The starting design is a nanobody aimed at an N-terminal domain-containing protein from Flavobacteriaceae.

Target: METTQENTKKLTREDFYNTVFNAEGREAKRDLLKDFSNTAKMIMEDNPEAGDTINEVIINCMYKSSIHQEFNTFKNWKEKGFKVKKGSKSFFIWSKPRDVTKKAKNEGEDDKEFKMFGIAYLFSNGQVEAIEE

Starting nanobody: EVQLVESGGGLVQPGGSLRLSCAASGFTFSDYSMAWFRQAPGKEREFVAESFSWGGTDYGASVVGRFTMSRDDSKNTVYLQMNSLRAEDTAVYYCAAGDDPDDEDDFDYWGQGTLVTVSS

Predicted starting complex, target first:
Amino acid sequence: METTQENTKKLTREDFYNTVFNAEGREAKRDLLKDFSNTAKMIMEDNPEAGDTINEVIINCMYKSSIHQEFNTFKNWKEKGFKVKKGSKSFFIWSKPRDVTKKAKNEGEDDKEFKMFGIAYLFSNGQVEAIEE
Amino acid sequence: EVQLVESGGGLVQPGGSLRLSCAASGFTFSDYSMAWFRQAPGKEREFVAESFSWGGTDYGASVVGRFTMSRDDSKNTVYLQMNSLRAEDTAVYYCAAGDDPDDEDDFDYWGQGTLVTVSS
Repeated sequence: METTQENTKKLTREDFYNTVFNAEGREAKRDLLKDFSNTAKMIMEDNPEAGDTINEVIINCMYKSSIHQEFNTFKNWKEKGFKVKKGSKSFFIWSKPRDVTKKAKNEGEDDKEFKMFGIAYLFSNGQVEAIEE
Repeated sequence: EVQLVESGGGLVQPGGSLRLSCAASGFTFSDYSMAWFRQAPGKEREFVAESFSWGGTDYGASVVGRFTMSRDDSKNTVYLQMNSLRAEDTAVYYCAAGDDPDDEDDFDYWGQGTLVTVSS
């Protein structure tokens, strides 16, 4: 339904995945995650069962498709007996927050302290294959 | 004993290119993420590039589009191809290794660094 997003062209799912997979650099990925987080917050307001966390809502409501239904880190897939197919591009979500201090630009101003979330990388079931023998 | 040995640093003019190498030993190279960091005098250490154990790469905003990281698992070596160099790229460049660290800066092993000077 396009009633609240009418000034944005409807993107195909493939266009969305290209945006995710072609993001270059950590800052581009954080910028996308901020946008996805804003969308997830709106979804959670209207549908609290979408997920318990922003990450869950991003996965469940934005990343999932008929091809991409289960998401794990590279390490977790390996522990489950799967390996990531050569050439796969990762999805990404927020990871553990860390404290960051931004130095003041002007004399007399205090340094600013805030939390910065890192990036965790995930692969879907559509991007893995069983480890054999 | 784990060793990371950077090489290839030197003096180069703005707009020039340079290729850094980091030879690794003492761990199973293919299980580790490898990264480059840099630190200019009086500045905090800055993330440059990472080559994940699963084959992906990522770059810092200040170098994306200009630097290319690669790895050769058969030689236990990573490379940093630096193109379109600028004066602000002047720094000591460090190689680092981590077992797919959760924290972007939480790497287990660090080299001693190689100096890159970009000056006209």

Numbering runs sequentially along each chain. The nanobody's CDR2 loop rests against target Phe74, Tyr121 and Phe123, while acidic side chains from CDR2 and CDR3 pair with target Arg26, Lys29 and Arg98. All structures and binding outcomes here are computational estimates, and none has been measured.

Every swap is in the nanobody. Each design is built from and compared with the reference, the best design so far.

## Design 1

Phe52 lies against target Tyr121. Asp58 pairs with target Lys29 and hydrogen-bonds to Gly25 and Tyr121, while Tyr59 shares a backbone bond with target Arg26. Are Phe52 to Tyr, Asp58 to Tyr and Tyr59 to Ala tolerated without loss of predicted affinity?

Prediction: No, affinity is lost. No reliable pose emerges, though removing the charge that meets target Lys29 may contribute.

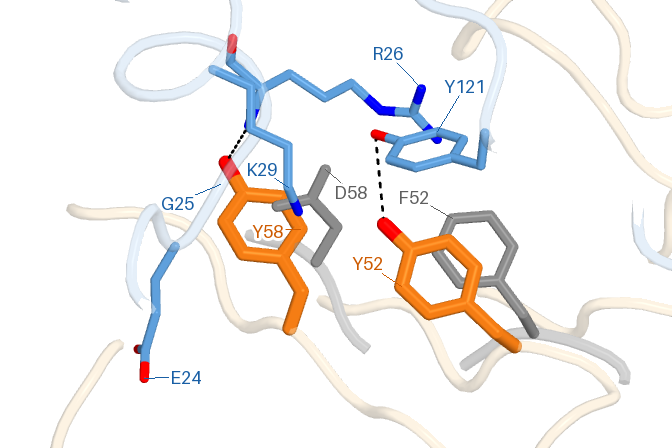
Asp58 to Tyr and Phe52 to Tyr near target Gly25, Lys29 and Tyr121, with old side chains gray, new ones orange and target residues blue. Each close-up shows one of several predicted models, with close polar atoms joined by dashes; the text counts only contacts that most of the models share.

## Design 2

Phe52 and Tyr59 contact target Tyr121 and Arg26 respectively, and Asp99 grazes target Lys75. True or false: Phe52 to Tyr, Tyr59 to Trp and Asp99 to Ser give looser predicted binding than the reference.

Prediction: True, it binds less tightly. Its placement is uncertain, so contacts cannot show which swap matters.

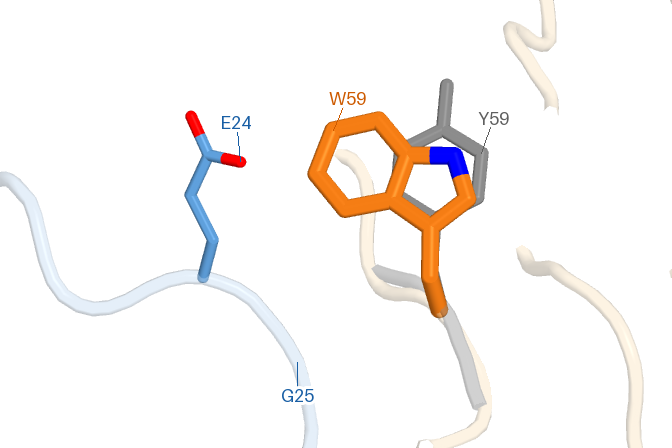
Tyr59 to Trp beside target Glu24 and Gly25.

## Design 3

Asp31 brushes target Lys78, while Asp58 and Tyr59 hold the target's Gly25 to Lys29 stretch. With Asp31 to Ser, Asp58 to Asn and Tyr59 to Ile, is the modelled binder stronger or weaker?

Prediction: Weaker, with no dependable pose. Asn resembles Asp in shape but lacks its charge, a plausible cost beside target Lys29.

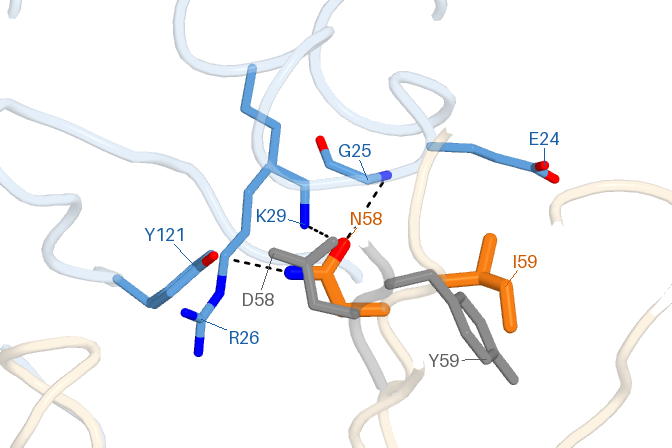
Asp58 to Asn and Tyr59 to Ile near target Gly25, Arg26 and Lys29.

## Design 4

Ser53 just reaches target Phe74, and Asp103 forms a salt bridge with target Arg98. Is predicted binding worse or better with Ser53 to Val and Asp103 to Gly?

Prediction: Better, and this becomes the reference. Val53 settles against target Phe74, while Gly103 gives up the bridge and skims target Ile119. Asp105 gains a bridge to target Arg26, and Asp58 loses its bond to target Tyr121. A nonpolar side chain probably suits the phenyl ring, though neither swap is tested alone.

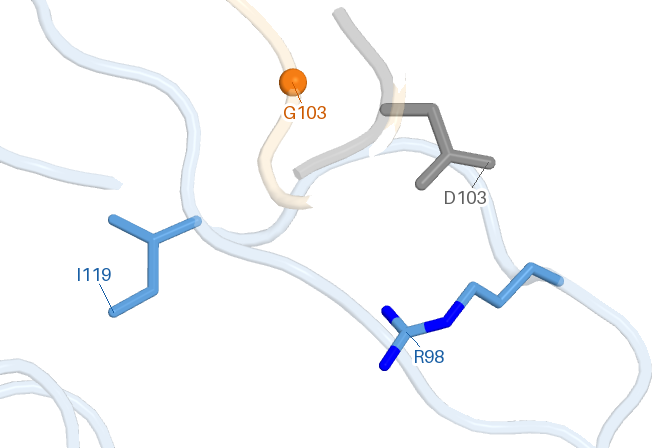
Asp103 to Gly near target Arg98 and Ile119.

## Design 5

Val53 rests on target Phe74, Asp100 has no steady contact, and Asp102 grazes target Ser95, Ile119 and Ala120. Are Val53 to Pro, Asp100 to Glu and Asp102 to Ser tolerated without loss of predicted affinity?

Prediction: Yes, affinity even improves, making this the reference. Pro53 stays on target Phe74. Glu100 hydrogen-bonds to target Thr73 and the backbone of Phe74 and Lys75. Ser102 bonds to target Ser95 and pairs backbones with Ile119, and Asp31 closes on target Lys78. Glu's longer reach and Ser's small size may together seat CDR3 better, despite lost bridges from Glu104 and Asp105 to target Arg30 and Arg26.

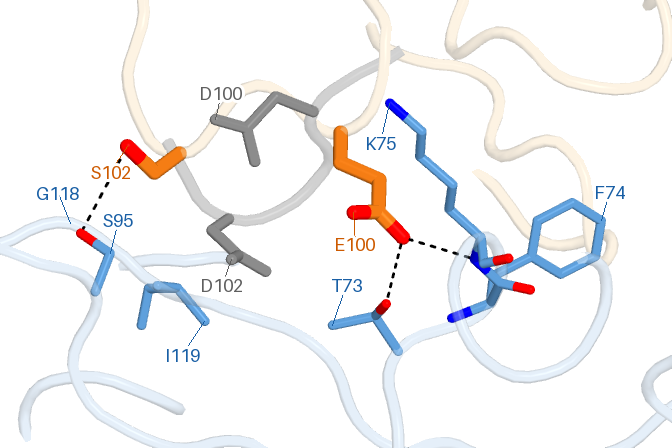
Asp102 to Ser and Asp100 to Glu near target Thr73, Lys75, Ser95 and Ile119, with the old binder laid onto the new pose.

## Design 6

Glu50 bridges to target Arg26, which Glu104 only brushes, and Asp99 now pairs with target Lys75. True or false: Glu50 to Tyr, Asp99 to Glu and Glu104 to Tyr loosen predicted binding.

Prediction: True, by a wide margin. Glu99 keeps its bridge, and Tyr104 finds contacts including target Arg98, Phe117 and Gly118. However, Tyr50 scarcely meets target Arg26, and Glu100 loses target Thr73. Removing two acids near that arginine likely outweighs the added packing.

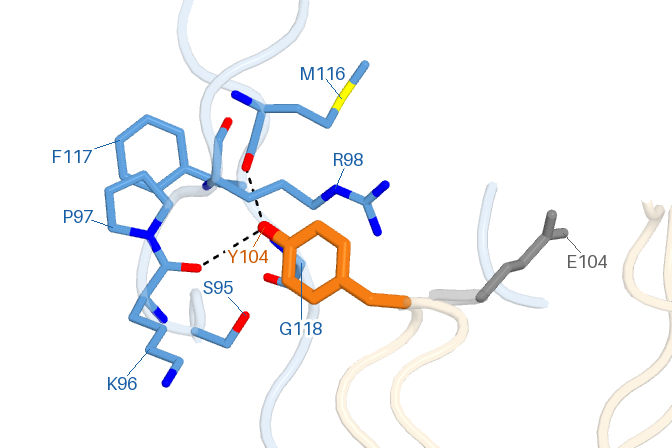
Glu104 to Tyr near target Arg98, Phe117 and Gly118.

## Design 7

Pro53 sits on target Phe74, and Glu100 bonds to target Thr73, Phe74 and Lys75. Do Pro53 to Val and Glu100 to Asp make a stronger or weaker predicted binder?

Prediction: Weaker. Val53 preserves the ring contact. Asp100 still reaches target Thr73 and Lys75 but loses both backbone bonds, and Asp31 packs less against target Lys78. Asp is probably one carbon too short here.

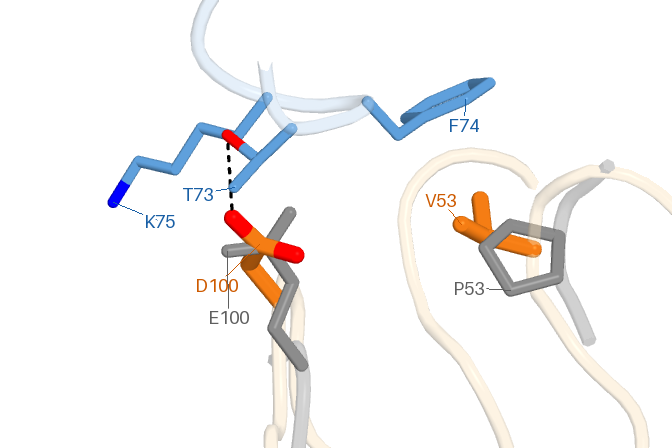
Glu100 to Asp and Pro53 to Val beside target Thr73, Phe74 and Lys75.

## Design 8

Asp31 and Asp99 pair with target Lys78 and Lys75, while Phe107 skims target Arg26. Is predicted binding worse or better with Asp31 to Asn, Asp99 to Thr and Phe107 to Tyr?

Prediction: Worse. Asn31 hydrogen-bonds to target Lys78 and Tyr107 to target Arg26, but Thr99 finds no lasting partner. Neutral hydrogen bonds seem a poor exchange for the lysine salt bridges.

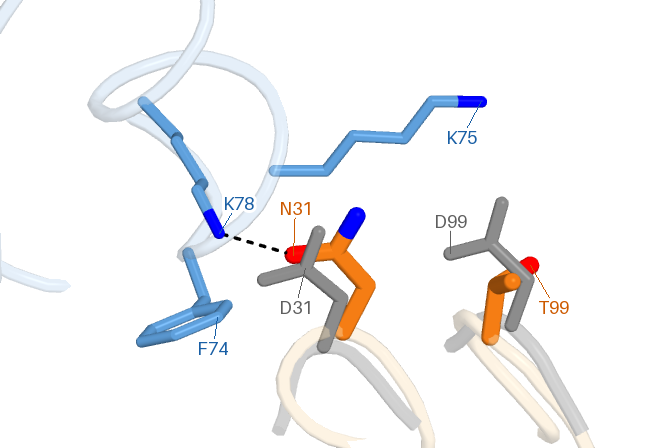
Asp31 to Asn and Asp99 to Thr near target Lys75 and Lys78.

## Design 9

Glu100 holds target Thr73 to Lys75, Ser102 bonds to target Ser95 and Ile119, and Glu104 grazes target Arg26. Are Glu100 to Ser, Ser102 to Met and Glu104 to Lys tolerated without loss of predicted affinity?

Prediction: No, affinity falls sharply. Ser100 loses its hold, Met102 trades hydrogen bonds for contact with target Ala120, and Lys104 bonds to target Arg26 through its own backbone. Both CDR3 anchors are gone, and the added positive charge probably suits this basic surface poorly.

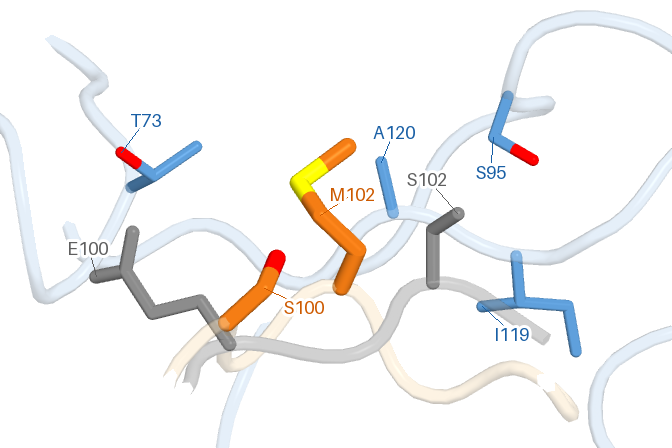
Ser102 to Met and Glu100 to Ser near target Thr73, Ser95, Ile119 and Ala120, with the old binder laid onto the new pose.

## Design 10

Glu50 and Asp105 bridge to target Arg26 and Arg98, and Gly103 lightly meets target Arg26. True or false: Glu50 to Thr, Gly103 to Trp and Asp105 to Asn loosen predicted binding.

Prediction: True. Trp103 spreads over target Arg98 and Met116 to Gly118, but both salt bridges vanish. Aromatic packing again appears unable to repay lost charge pairs.

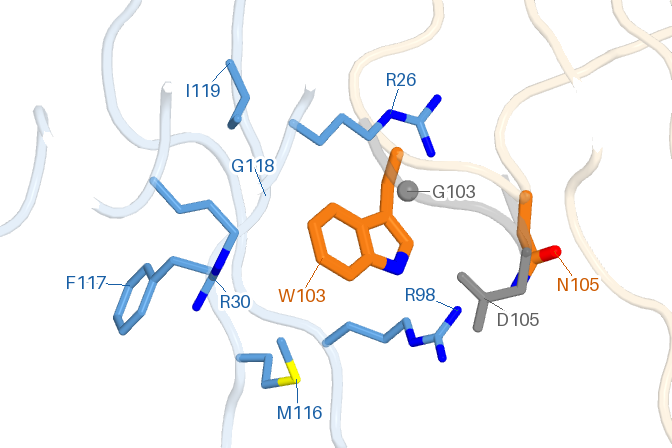
Gly103 to Trp and Asp105 to Asn near target Arg26, Arg98 and Phe117.

## Design 11

Pro53 touches target Phe74, Trp54 nestles among target Phe74, Tyr121 and Phe123, and Gly103 brushes target Arg26. With Pro53 to Ser, Trp54 to Tyr and Gly103 to Asp, is the modelled binder stronger or weaker?

Prediction: Far weaker, with no trustworthy pose. Ser53 and Asp103 both occur in the starting design, which does dock, so suspicion falls on Tyr54. Its smaller ring may cover the aromatic patch poorly.

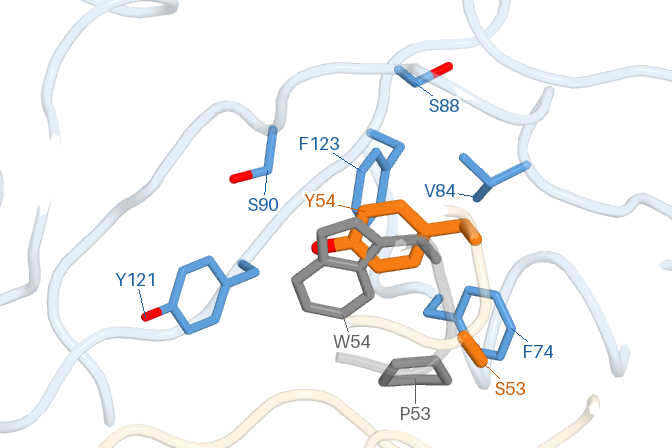
Trp54 to Tyr and Pro53 to Ser near target Phe74, Tyr121 and Phe123.

## Design 12

Phe52 leans on target Tyr121, and Asp99 pairs with target Lys75. Is predicted binding worse or better with Phe52 to Leu and Asp99 to Gly?

Prediction: Much worse, and the pose is unresolved. Leu lacks a flat ring and Gly lacks a charge, so either could be responsible.

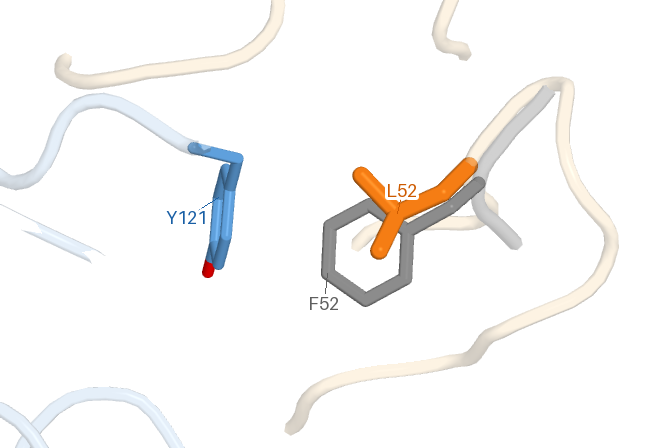
Phe52 to Leu beside target Tyr121.

## Design 13

Ser33 has no steady contact, Trp54 covers the target's aromatic patch, and Ser102 bonds to target Ser95 and Ile119. Are Ser33 to Ala, Trp54 to Asn and Ser102 to Pro tolerated without loss of predicted affinity?

Prediction: No, the loss is large, and no clear placement emerges. Asn offers little nonpolar surface and Pro has no backbone NH to donate, so two anchors may fail together.

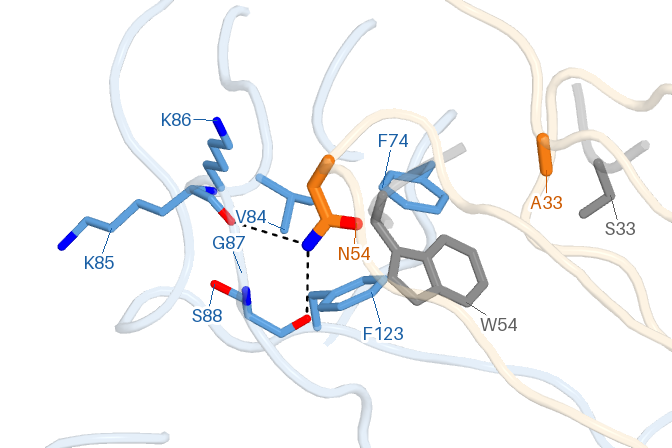
Trp54 to Asn and Ser33 to Ala, with target Phe74, Val84 and Phe123.

## Design 14

Ser30 and Phe107 graze target Phe74 and Arg26 respectively, while Glu100 grips target Thr73 to Lys75. True or false: Ser30 to Gly, Glu100 to Gln and Phe107 to Arg loosen predicted binding.

Prediction: True. Gly30 changes little, Gln100 only skims its site, and Arg107 puts positive charge beside target Arg26. Glu104 regains target Arg30, but Asp58 loses its bond to target Gly25. Repulsion may contribute, and position 100 seems to need charge as well as length.

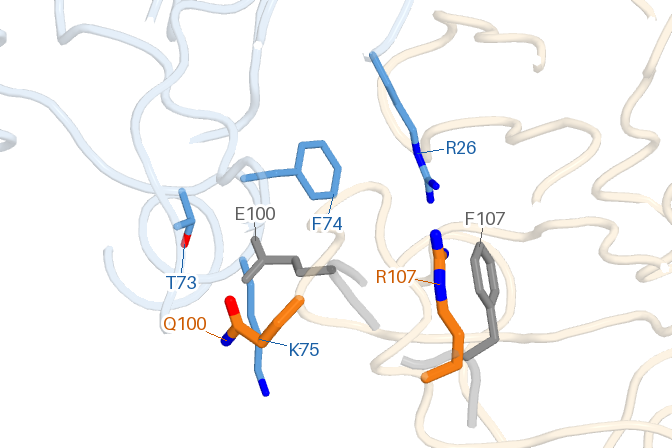
Glu100 to Gln and Phe107 to Arg near target Arg26, Thr73 and Lys75.

## Design 15

Asp31 pairs with target Lys78, and Phe107 brushes target Arg26. Do Asp31 to Glu and Phe107 to Met make a stronger or weaker predicted binder?

Prediction: Weaker. Glu31 keeps the bridge, Met107 makes no steady contact, and Glu100 loses target Thr73. Other bonds form, including Glu104 with target Arg98, so the contacts do not readily explain the drop.

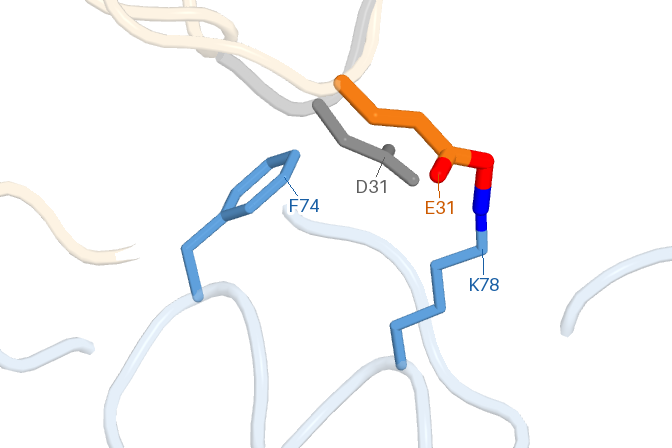
Asp31 to Glu near target Phe74 and Lys78.

## Design 16

Pro53 rests on target Phe74, Ser102 bonds to target Ser95 and Ile119, and Gly103 skims target Arg26. Is predicted binding worse or better with Pro53 to Val, Ser102 to Ala and Gly103 to Asp?

Prediction: Better, and this becomes the reference. Val53 stays on target Phe74. Ala102 loses target Ser95, but its backbone bonds to both target Ile119 and Arg26, and Asp103 restores the bridge to target Arg98. Tyr59 gains a backbone bond to target Glu24, although Asp58 nears that like charge. Glu100 loses target Thr73, and Asp31 packs less on target Lys78. Position 102 seems to need smallness more than a hydroxyl, and the earlier gain with Gly103 may have owed more to Val53.

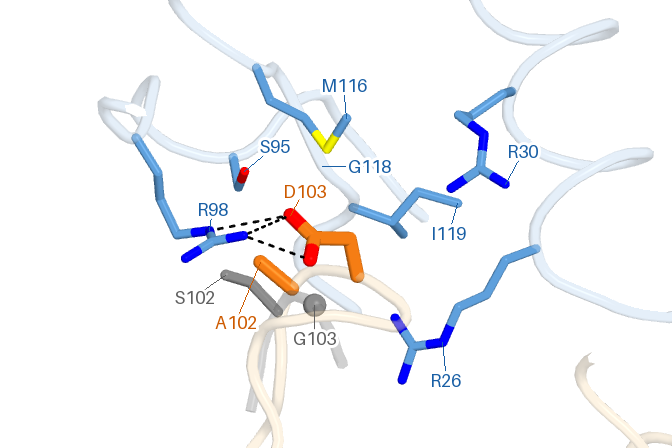
Ser102 to Ala and Gly103 to Asp near target Arg26, Arg98 and Ile119.

## Design 17

Val53 contacts target Phe74. The backbone of Tyr59 bonds to target Glu24, and that of Ala102 to target Arg26 and Ile119. Are Val53 to Met, Tyr59 to Met and Ala102 to Pro tolerated without loss of predicted affinity?

Prediction: No, affinity drops steeply. Met53 keeps the ring contact, but Met59 disengages and Pro102 loses both bonds. Neighbouring Pro101 and Glu100 also lose bonds to target Arg26 and Lys75. Proline's rigid ring and missing NH likely disrupt this backbone fit.

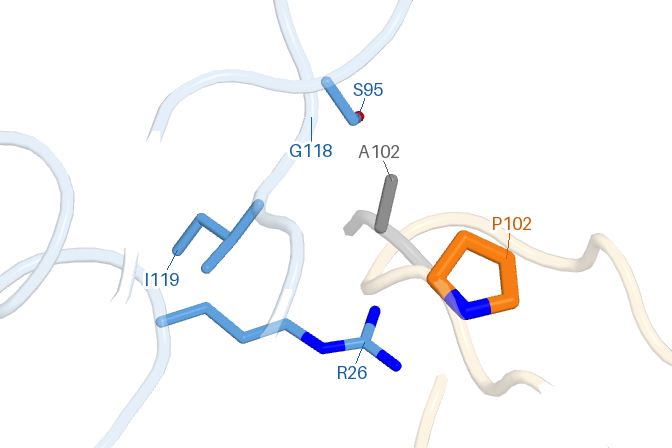
Ala102 to Pro near target Arg26 and Ile119.

## Design 18

Asp99 pairs with target Lys75 and Asp103 with target Arg98, which Asp105 grazes. True or false: Asp99 to Ser, Asp103 to Glu and Asp105 to Lys loosen predicted binding.

Prediction: True, and greatly. Glu103 bridges to target Arg26, Arg30 and Arg98, but Ser99 loses its partner and Lys105 presses a like charge against target Arg98. That loss and repulsion probably outweigh the new bridges.

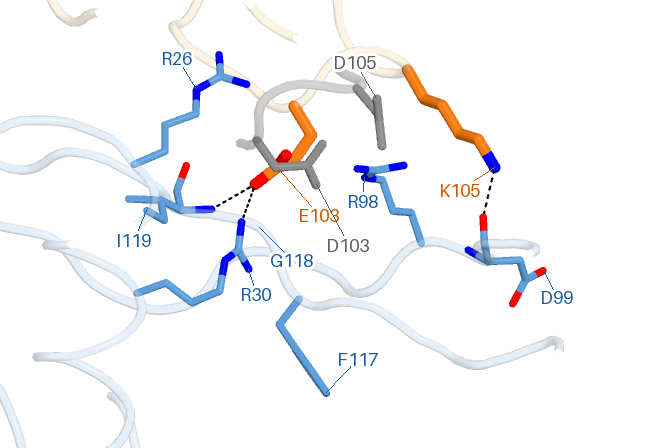
Asp103 to Glu and Asp105 to Lys near target Arg26, Arg30 and Arg98.

## What the target wants

Design 16 is the best overall, with a confidently modelled interface and predicted binding far better than the start. Its net swaps are Ser53 to Val, Asp100 to Glu and Asp102 to Ala.

Final nanobody: EVQLVESGGGLVQPGGSLRLSCAASGFTFSDYSMAWFRQAPGKEREFVAESFVWGGTDYGASVVGRFTMSRDDSKNTVYLQMNSLRAEDTAVYYCAAGDEPADEDDFDYWGQGTLVTVSS

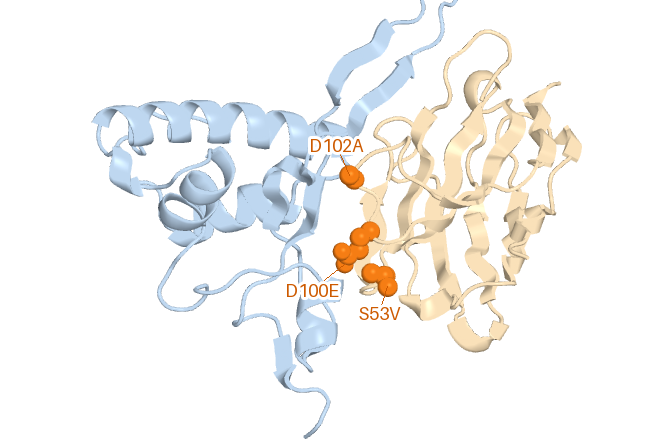
The final complex, with the target pale blue, the binder pale orange and side chains that differ from the start as orange spheres.

The predictions favor a nonpolar CDR2 patch: Phe52 against target Tyr121, Val or Pro at 53 against target Phe74, and Trp54 among target Phe74, Tyr121 and Phe123. They also favor acids facing the target's basic residues. Binder Asp31, Glu50, Asp58, Asp99, Asp103 and Glu104 meet target Lys78, Arg26, Lys29, Lys75, Arg98 and Arg30 respectively, though Gly is also workable at 103.

In CDR3, they favor Glu at 100, with the length and charge to bond to the target backbone at Phe74 and Lys75, and a small Ala or Ser at 102, whose backbone pairs with target Ile119.

They disfavor positive charges at binder positions 104, 105 and 107, proline at 102, smaller side chains at 52 and 54, replacing Tyr59, and trading salt bridges for aromatic bulk. Because swaps always come in groups, these single-position preferences remain inferences.